The target is a nucleotidyltransferase family protein from Parabacteroides.

Target sequence: MYIQQAIRKDVNRFTTICREHGIKTLYAFGSSVTDQFNPETSDIDLLVEMEDMEPMERGEKLLSLWDKLEAFFHRKVDLLTQKATTNPFLLQSINVTKLLLYDNQRKKVLI

Starting nanobody, numbered sequentially along the chain: DVQLQASGGGSVQAGGSLRLSCVASQNILSFFRMGWYRQVPGSQRERVALIRRRLSVYAGSVEGRFTISRDNAKNSIYLQMNNLKPEDSAVYYCRAESKRDYWGQGTQVTVSS

Computed backbone of the complex, before any changes:
Amino acid sequence: MYIQQAIRKDVNRFTTICREHGIKTLYAFGSSVTDQFNPETSDIDLLVEMEDMEPMERGEKLLSLWDKLEAFFHRKVDLLTQKATTNPFLLQSINVTKLLLYDNQRKKVLI
Amino acid sequence: DVQLQASGGGSVQAGGSLRLSCVASQNILSFFRMGWYRQVPGSQRERVALIRRRLSVYAGSVEGRFTISRDNAKNSIYLQMNNLKPEDSAVYYCRAESKRDYWGQGTQVTVSS
């Protein structure tokens, strides 16, 4: 899978990005975890849950995270939060395809 | 070469609502990170809400009360502001950013207690 190979090339940088931005969990989903992913043209779909923090800090960290993830993967990232996933059909599609990339309880990238 | 026109400001009592609009001169909403900023005299502009594709991000002071949205057919973004408070009084600016920043003219929002 492209996304796992991209992370494996620089696991330490990816882990640092996740730690610095107060991420509780990060998932990939949709075409990003399927054979339909095109390394030349596809966006990466990510679902993030942030740790508890002050709302202003959370907003700033989400924007920084967004920029850092696009820089890490060298492509556009569609970043979703759990609050934004209210559509039950989208949520079901995410749950069927999602792949855990980072979990702060384990303090490591999960690939 | 990108021009942004903000409108919809005005005066309202606390608890009221306003809707700001920002029209872009070009079809840019899908490519640019769009947003609303606000400024009171003597302070720095602060970020209020940003949108790109499926992600919308809000300042904590407005989360749950303000909603940013876009209409690509009209080249417009909006800020729906509900349950307004006196501390929301400011000049509001829209911004389009990519490699370059484009700012709209401000629109005044005044919330009286």

None of these binders was made or assayed, so every structure and binding outcome described here is a computed prediction.

Q: Would a candidate carrying R53V, in the binder's CDR2 loop, outcompete the starting design for the target?

A: Plausibly not; they are predicted to be evenly matched. A long, positively charged arginine becomes a short, hydrophobic valine. Neither version settles into a reliable position on the target, so there are no contacts to compare. The starting design remains the best design so far.

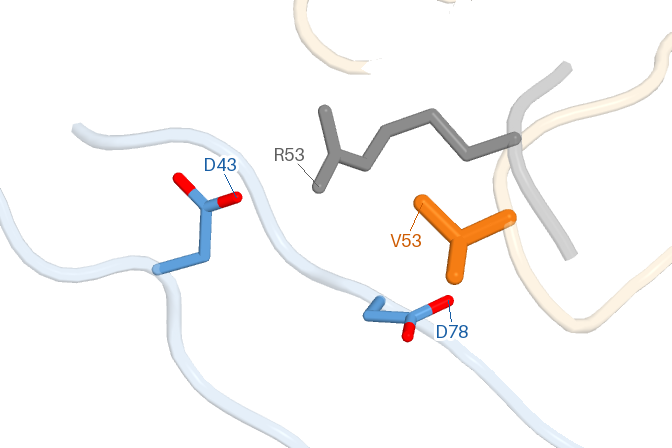
R53V is shown with target Asp43 and Asp78, with the old side chain in gray, the new one in orange and target residues in blue. Throughout, dashed lines are the polar contacts of just the one model drawn; some don't hold up in repeat predictions, and the text doesn't count them.

Q: What does R52H, one position earlier in CDR2, do to binding?

A: It is predicted to impair binding, and is dropped. Histidine is shorter than arginine and mostly uncharged. With the binder's placement uncertain before and after, we cannot tell whether reach or charge makes the difference.

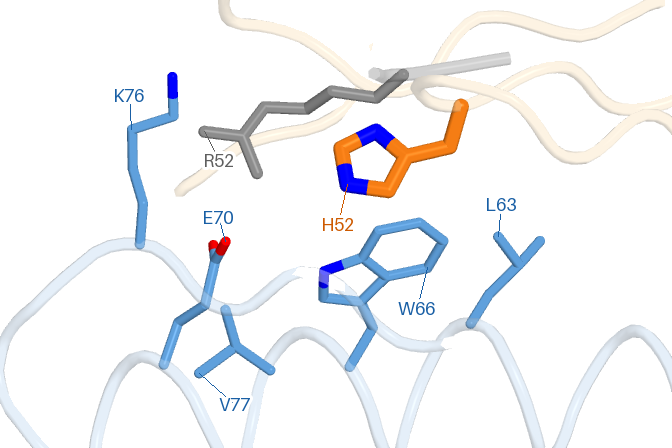
R52H is shown with target Leu63, Trp66, Glu70, Lys76 and Val77.

Q: Would the nanobody bind better or worse after R33Q+R52G?

A: Worse, according to the prediction, so both arginines stay. The candidate removes positive charge from CDR1 and CDR2, and glycine also makes the CDR2 backbone more flexible. No dependable complex emerges, and the loss cannot be assigned to either mutation alone.

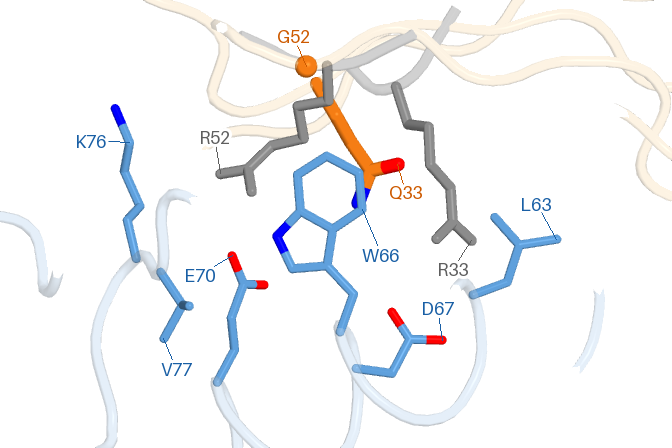
R33Q+R52G is shown with target residues including Trp66, Asp67, Glu70 and Lys76.

Q: Is the interaction with the target likely to be reinforced by F31M, in CDR1?

A: No, it is predicted to stay much as it is. An aromatic ring gives way to a flexible side chain that is still hydrophobic. Where the binder sits remains unresolved, and it keeps Phe31.

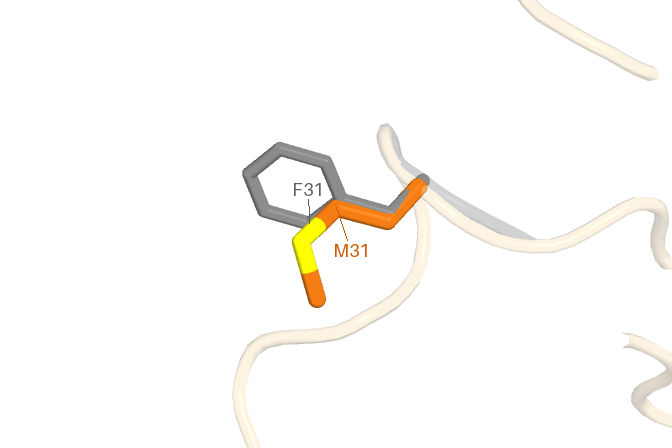
F31M is shown with the old binder laid onto the new pose and no target residue near enough to draw.

Q: May I ask whether F31I+V57S is good or bad news for binding?

A: It is predicted to be bad news, and neither mutation is kept. Isoleucine replaces the CDR1 ring with a branched chain, while serine makes a hydrophobic CDR2 position polar. Losing nonpolar surface could be the cost, but there are no trustworthy contacts to confirm this or to separate the mutations.

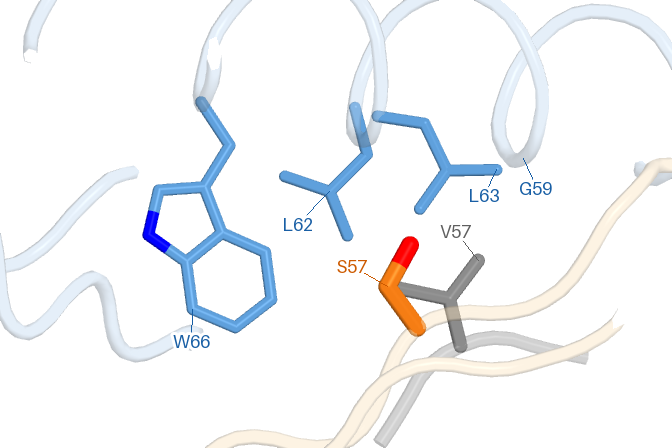
V57S is shown with target Gly59, Leu62, Leu63 and Trp66.

Q: Would the R54Y candidate outcompete the best design so far?

A: Plausibly not; their computed binding is about equal. Trading this CDR2 arginine for a neutral aromatic side chain still leaves the binder without a well-defined seat on the target. Binder Arg54 stays.

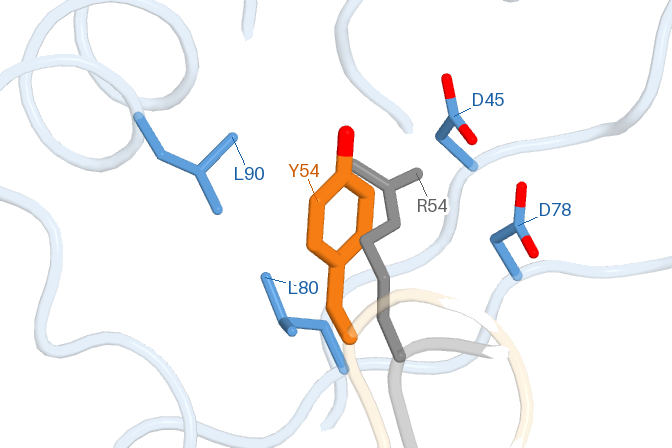
R54Y is shown with target Asp45, Asp78, Leu80 and Leu90.

Q: What does R52Y+R54T do to binding?

A: It weakens predicted binding and is set aside. Both CDR2 arginines lose their charge, one becoming aromatic and the other small and polar. Neither mutation has been tried alone at this point, and the modelled complex is too uncertain to show which matters.

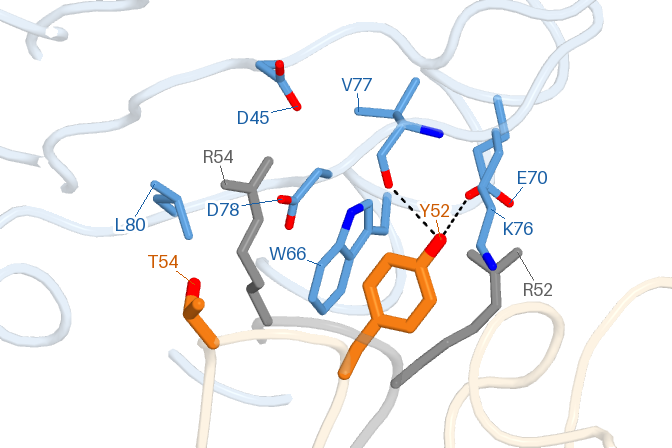
R52Y+R54T is shown with target residues including Asp45, Trp66, Lys76 and Asp78.

Q: Would the nanobody bind better or worse after R52Q?

A: Neither; binding is expected to be similar, and the mutation is not adopted. Glutamine is fairly long and polar but neutral, which suggests that the starting design does not depend on a positive charge at binder position 52. There is still no reliable binding geometry to check that against.

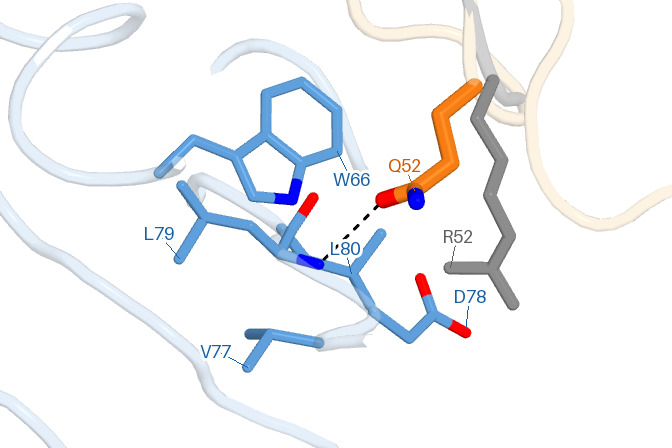
R52Q is shown with the old binder laid onto the new pose, alongside target Trp66, Val77, Asp78, Leu79 and Leu80.

Q: Is the interaction likely to be reinforced by Y58Q, in CDR2?

A: No, the prediction leaves it about where it was. Glutamine can form hydrogen bonds, as tyrosine can, but lacks the ring. The binder's position stays unclear, and Tyr58 is retained.

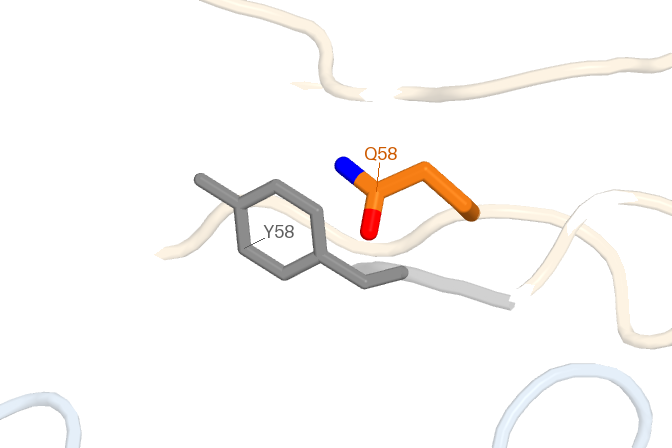
Y58Q is shown with no target residue close enough to draw.

Q: Is R100G, in CDR3, good or bad news for binding?

A: Neither, as far as the prediction goes. Removing this charged side chain altogether makes little difference and brings no clearer picture of the complex. The binder keeps Arg100.

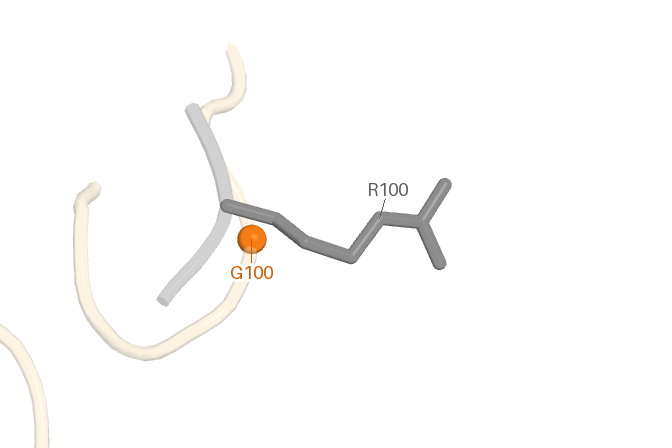
R100G is shown with the old binder laid onto the new pose and no target residue within drawing range.

Q: Would the L50D+Y58S candidate outcompete the best design so far?

A: No, it is predicted to lose, so the starting design stands. In CDR2, a hydrophobic leucine becomes a negatively charged aspartate, and a tyrosine shrinks to serine. Burying a charge is generally costly, but without a credible placement that is only a guess, and either mutation could contribute.

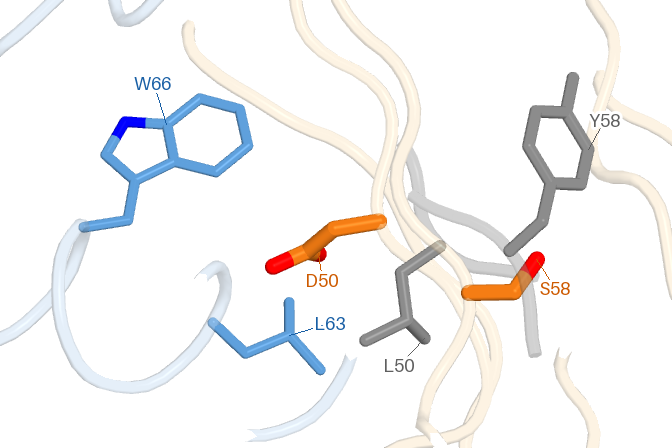
L50D+Y58S is shown with target Leu63 and Trp66.

Q: What does L55S, in CDR2, do to binding?

A: It greatly enhances predicted binding, and this candidate becomes the best design so far. With Leu55 the binder had no settled position, and now it has one. Binder Ser55 nestles against target Trp66, Asp78 and Leu79, and hydrogen bonds to the backbone of Leu79.

Target Asp78 and Leu79 lie in a strand. A small hydroxyl side chain can approach a strand's backbone closely and satisfy its polar groups, which leucine's bulkier hydrocarbon cannot. That combination of size and polarity probably lets the loop seat itself.

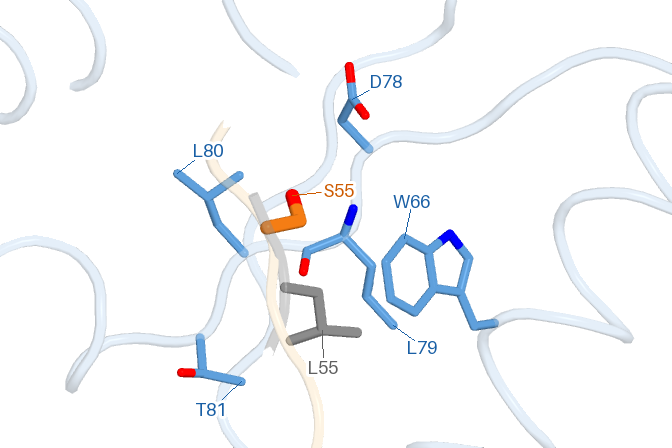
L55S is shown with target Trp66, Asp78, Leu79, Leu80 and Thr81.

Q: With Ser55 in place, would the nanobody bind better or worse after Y58L?

A: Neither; predicted binding is similar. Binder Tyr58 only grazes Gly59 and Leu63 on a target helix, and leucine just brushes Gly59. The position seems too peripheral for the ring to matter, and the mutation is not kept.

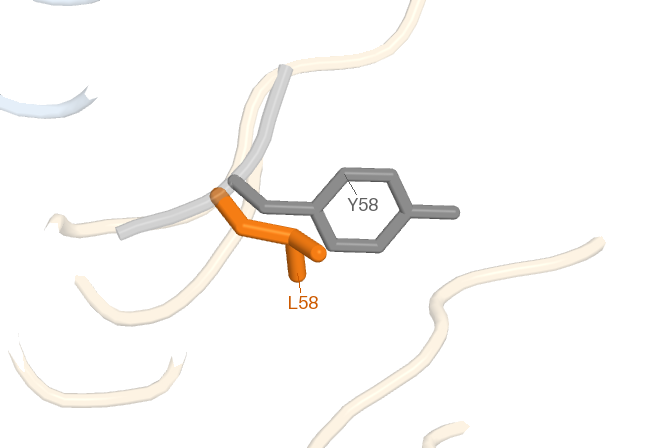
Y58L is shown with no target residue near enough to include.

Q: Is the interaction likely to be reinforced by Y58R?

A: No, it is expected to stay about the same. Like leucine, arginine loses the faint contact with target Leu63 and keeps the one with Gly59. Its charge finds no partner on the target, so binder Tyr58 again remains.

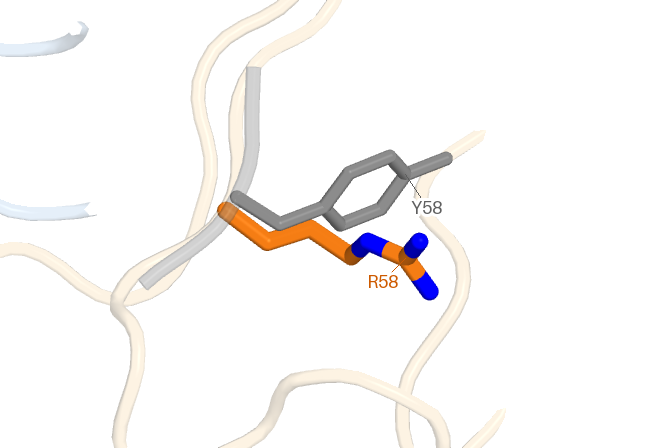
Y58R is shown without target residues, as none lies close enough.

Q: Could you tell me whether R33Y, in CDR1, is good or bad news for binding?

A: It is very bad news for predicted binding, and is rejected. Binder Arg33 rests against target Trp66 and forms a salt bridge with Asp67. With tyrosine there, the binder can no longer be placed reliably. Arginine probably suits this stretch of helix because it can lie along an aromatic ring while pairing with the acid next door. Tyrosine could offer the packing but not the charge.

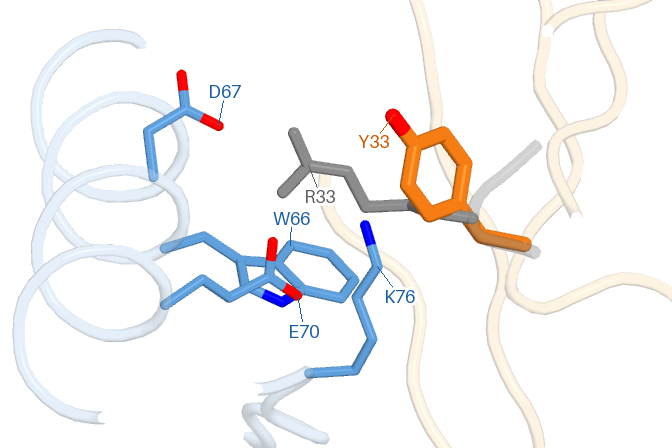
R33Y is shown with target Trp66, Asp67, Glu70 and Lys76.

Q: Would the R52Y candidate outcompete the best design so far?

A: Yes, it is predicted to, and the mutation is carried forward alongside L55S. Binder Arg52 formed salt bridges with target Asp43 and Asp78 and leaned on Trp66 and Lys76. Tyr52 gives up those bridges, hydrogen bonds to Asp43, and fits against Asp43, Trp66, Lys76, Val77 and Asp78.

New hydrogen bonds also appear elsewhere: from the backbone of binder Arg54 to target Asp78, from binder Ser55 to the backbone of target Leu80, and between the backbone of binder Glu97 and target Lys76. The ring plausibly fills this partly nonpolar site better and helps the loops settle, while its hydroxyl keeps a polar link that the shorter histidine might not reach.

The same mutation lost earlier as part of R52Y+R54T. That candidate lacked both Ser55 and Arg54, so the value of tyrosine here apparently depends on its neighbours.

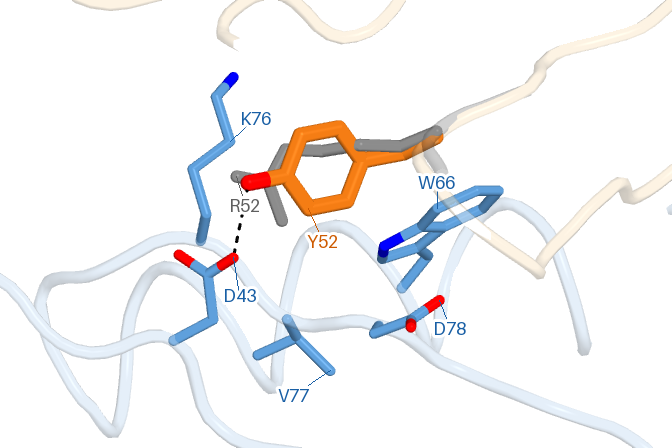
R52Y is shown with target Asp43, Trp66, Lys76, Val77 and Asp78.

Q: What does S55R+Y58F do to binding?

A: It severely impairs predicted binding, and both CDR2 mutations are discarded. In the best design so far, binder Ser55 sits against target Trp66 and Leu79, hydrogen bonds to Asp78 through its side chain and backbone, and bonds to the backbones of Leu79 and Leu80. After the mutations, no convincing complex remains.

S55R is the likelier cause, since arginine, like the original leucine, may be too large for this spot, whereas position 58 has tolerated several replacements. Neither mutation is tried alone, however, so this is an inference.

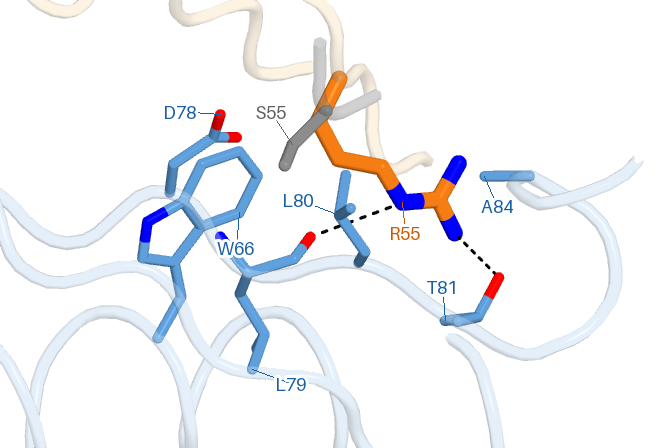
S55R is shown with target residues including Trp66, Asp78, Leu79 and Leu80.

Q: Would the nanobody bind better or worse after S30N+L50M?

A: Better, by the prediction, and both mutations join the best design so far. Binder position 30, in CDR1, makes no lasting contact with the target as either serine or asparagine. In CDR2, Met50 lies against target Leu63 and Trp66, just as Leu50 did. Flexible methionine may mould itself better to that hydrophobic patch, but the unchanged partners do not explain the gain, and neither mutation can take sole credit.

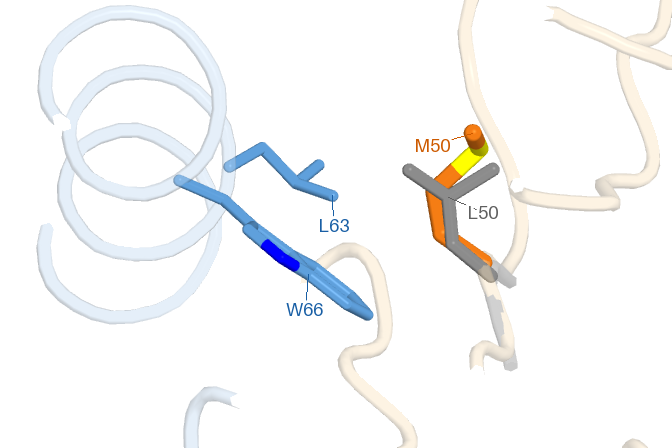
L50M is shown with target Leu63 and Trp66.

Q: On this updated background, is the interaction likely to be reinforced by Y58L?

A: No, the modelled interaction is about as strong as before. Tyrosine and leucine both merely skim target Gly59. A salt bridge appears elsewhere, between binder Glu63 and target Lys83, but brings no clear overall benefit, so Tyr58 stays.

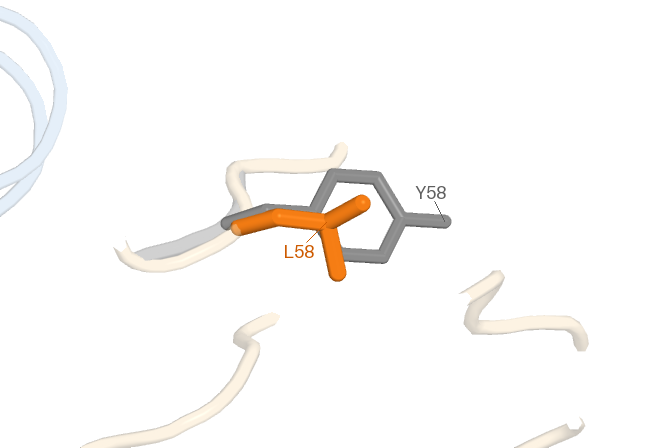
Y58L is shown with no target residue close enough to appear.

The best design overall carries S30N+L50M+R52Y+L55S. It has a confidently modelled interface and is predicted to bind far better than the starting nanobody.

Final sequence: DVQLQASGGGSVQAGGSLRLSCVASQNILNFFRMGWYRQVPGSQRERVAMIYRRSSVYAGSVEGRFTISRDNAKNSIYLQMNNLKPEDSAVYYCRAESKRDYWGQGTQVTVSS

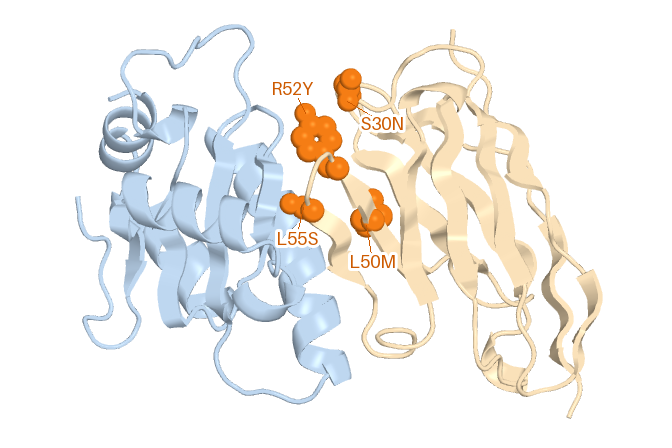
The whole final complex is shown with the target in pale blue, the binder in pale orange and the side chains that differ from the start as orange spheres.

So what does this target want from a binder? The predictions favor a CDR2 that fits between the helix bearing target Trp66 and the strand running from Val77 to Leu80. Above all, they favor a small hydrogen-bonding side chain, serine, at binder position 55, where it can reach the strand's backbone. With Ser55 and Arg54 present, they prefer tyrosine at binder position 52, combining broad packing with a hydrogen bond to target Asp43.

Around that core, the modelled interface meets the target's acids with positive charge. Binder Arg33 and framework Arg47 pair with target Asp67, binder Arg53 with target Asp43, and binder Arg54 with target Asp45 and Asp78. Of these arginines, only Arg33 is probed in a well-defined complex. Hydrophobic side chains, binder Met50 and Val57, cover target Leu63 and Trp66, although the gain seen with Met50 comes together with Asn30.

The predictions argue against bulk at binder position 55 and against trading Arg33 for a neutral ring. More tentatively, because the evidence comes from paired mutations, they discourage an acid at position 50, a polar residue at 57 and threonine at 54. Binder position 58 lies at the rim of the interface, where none of the single replacements tried makes an appreciable difference to predicted binding.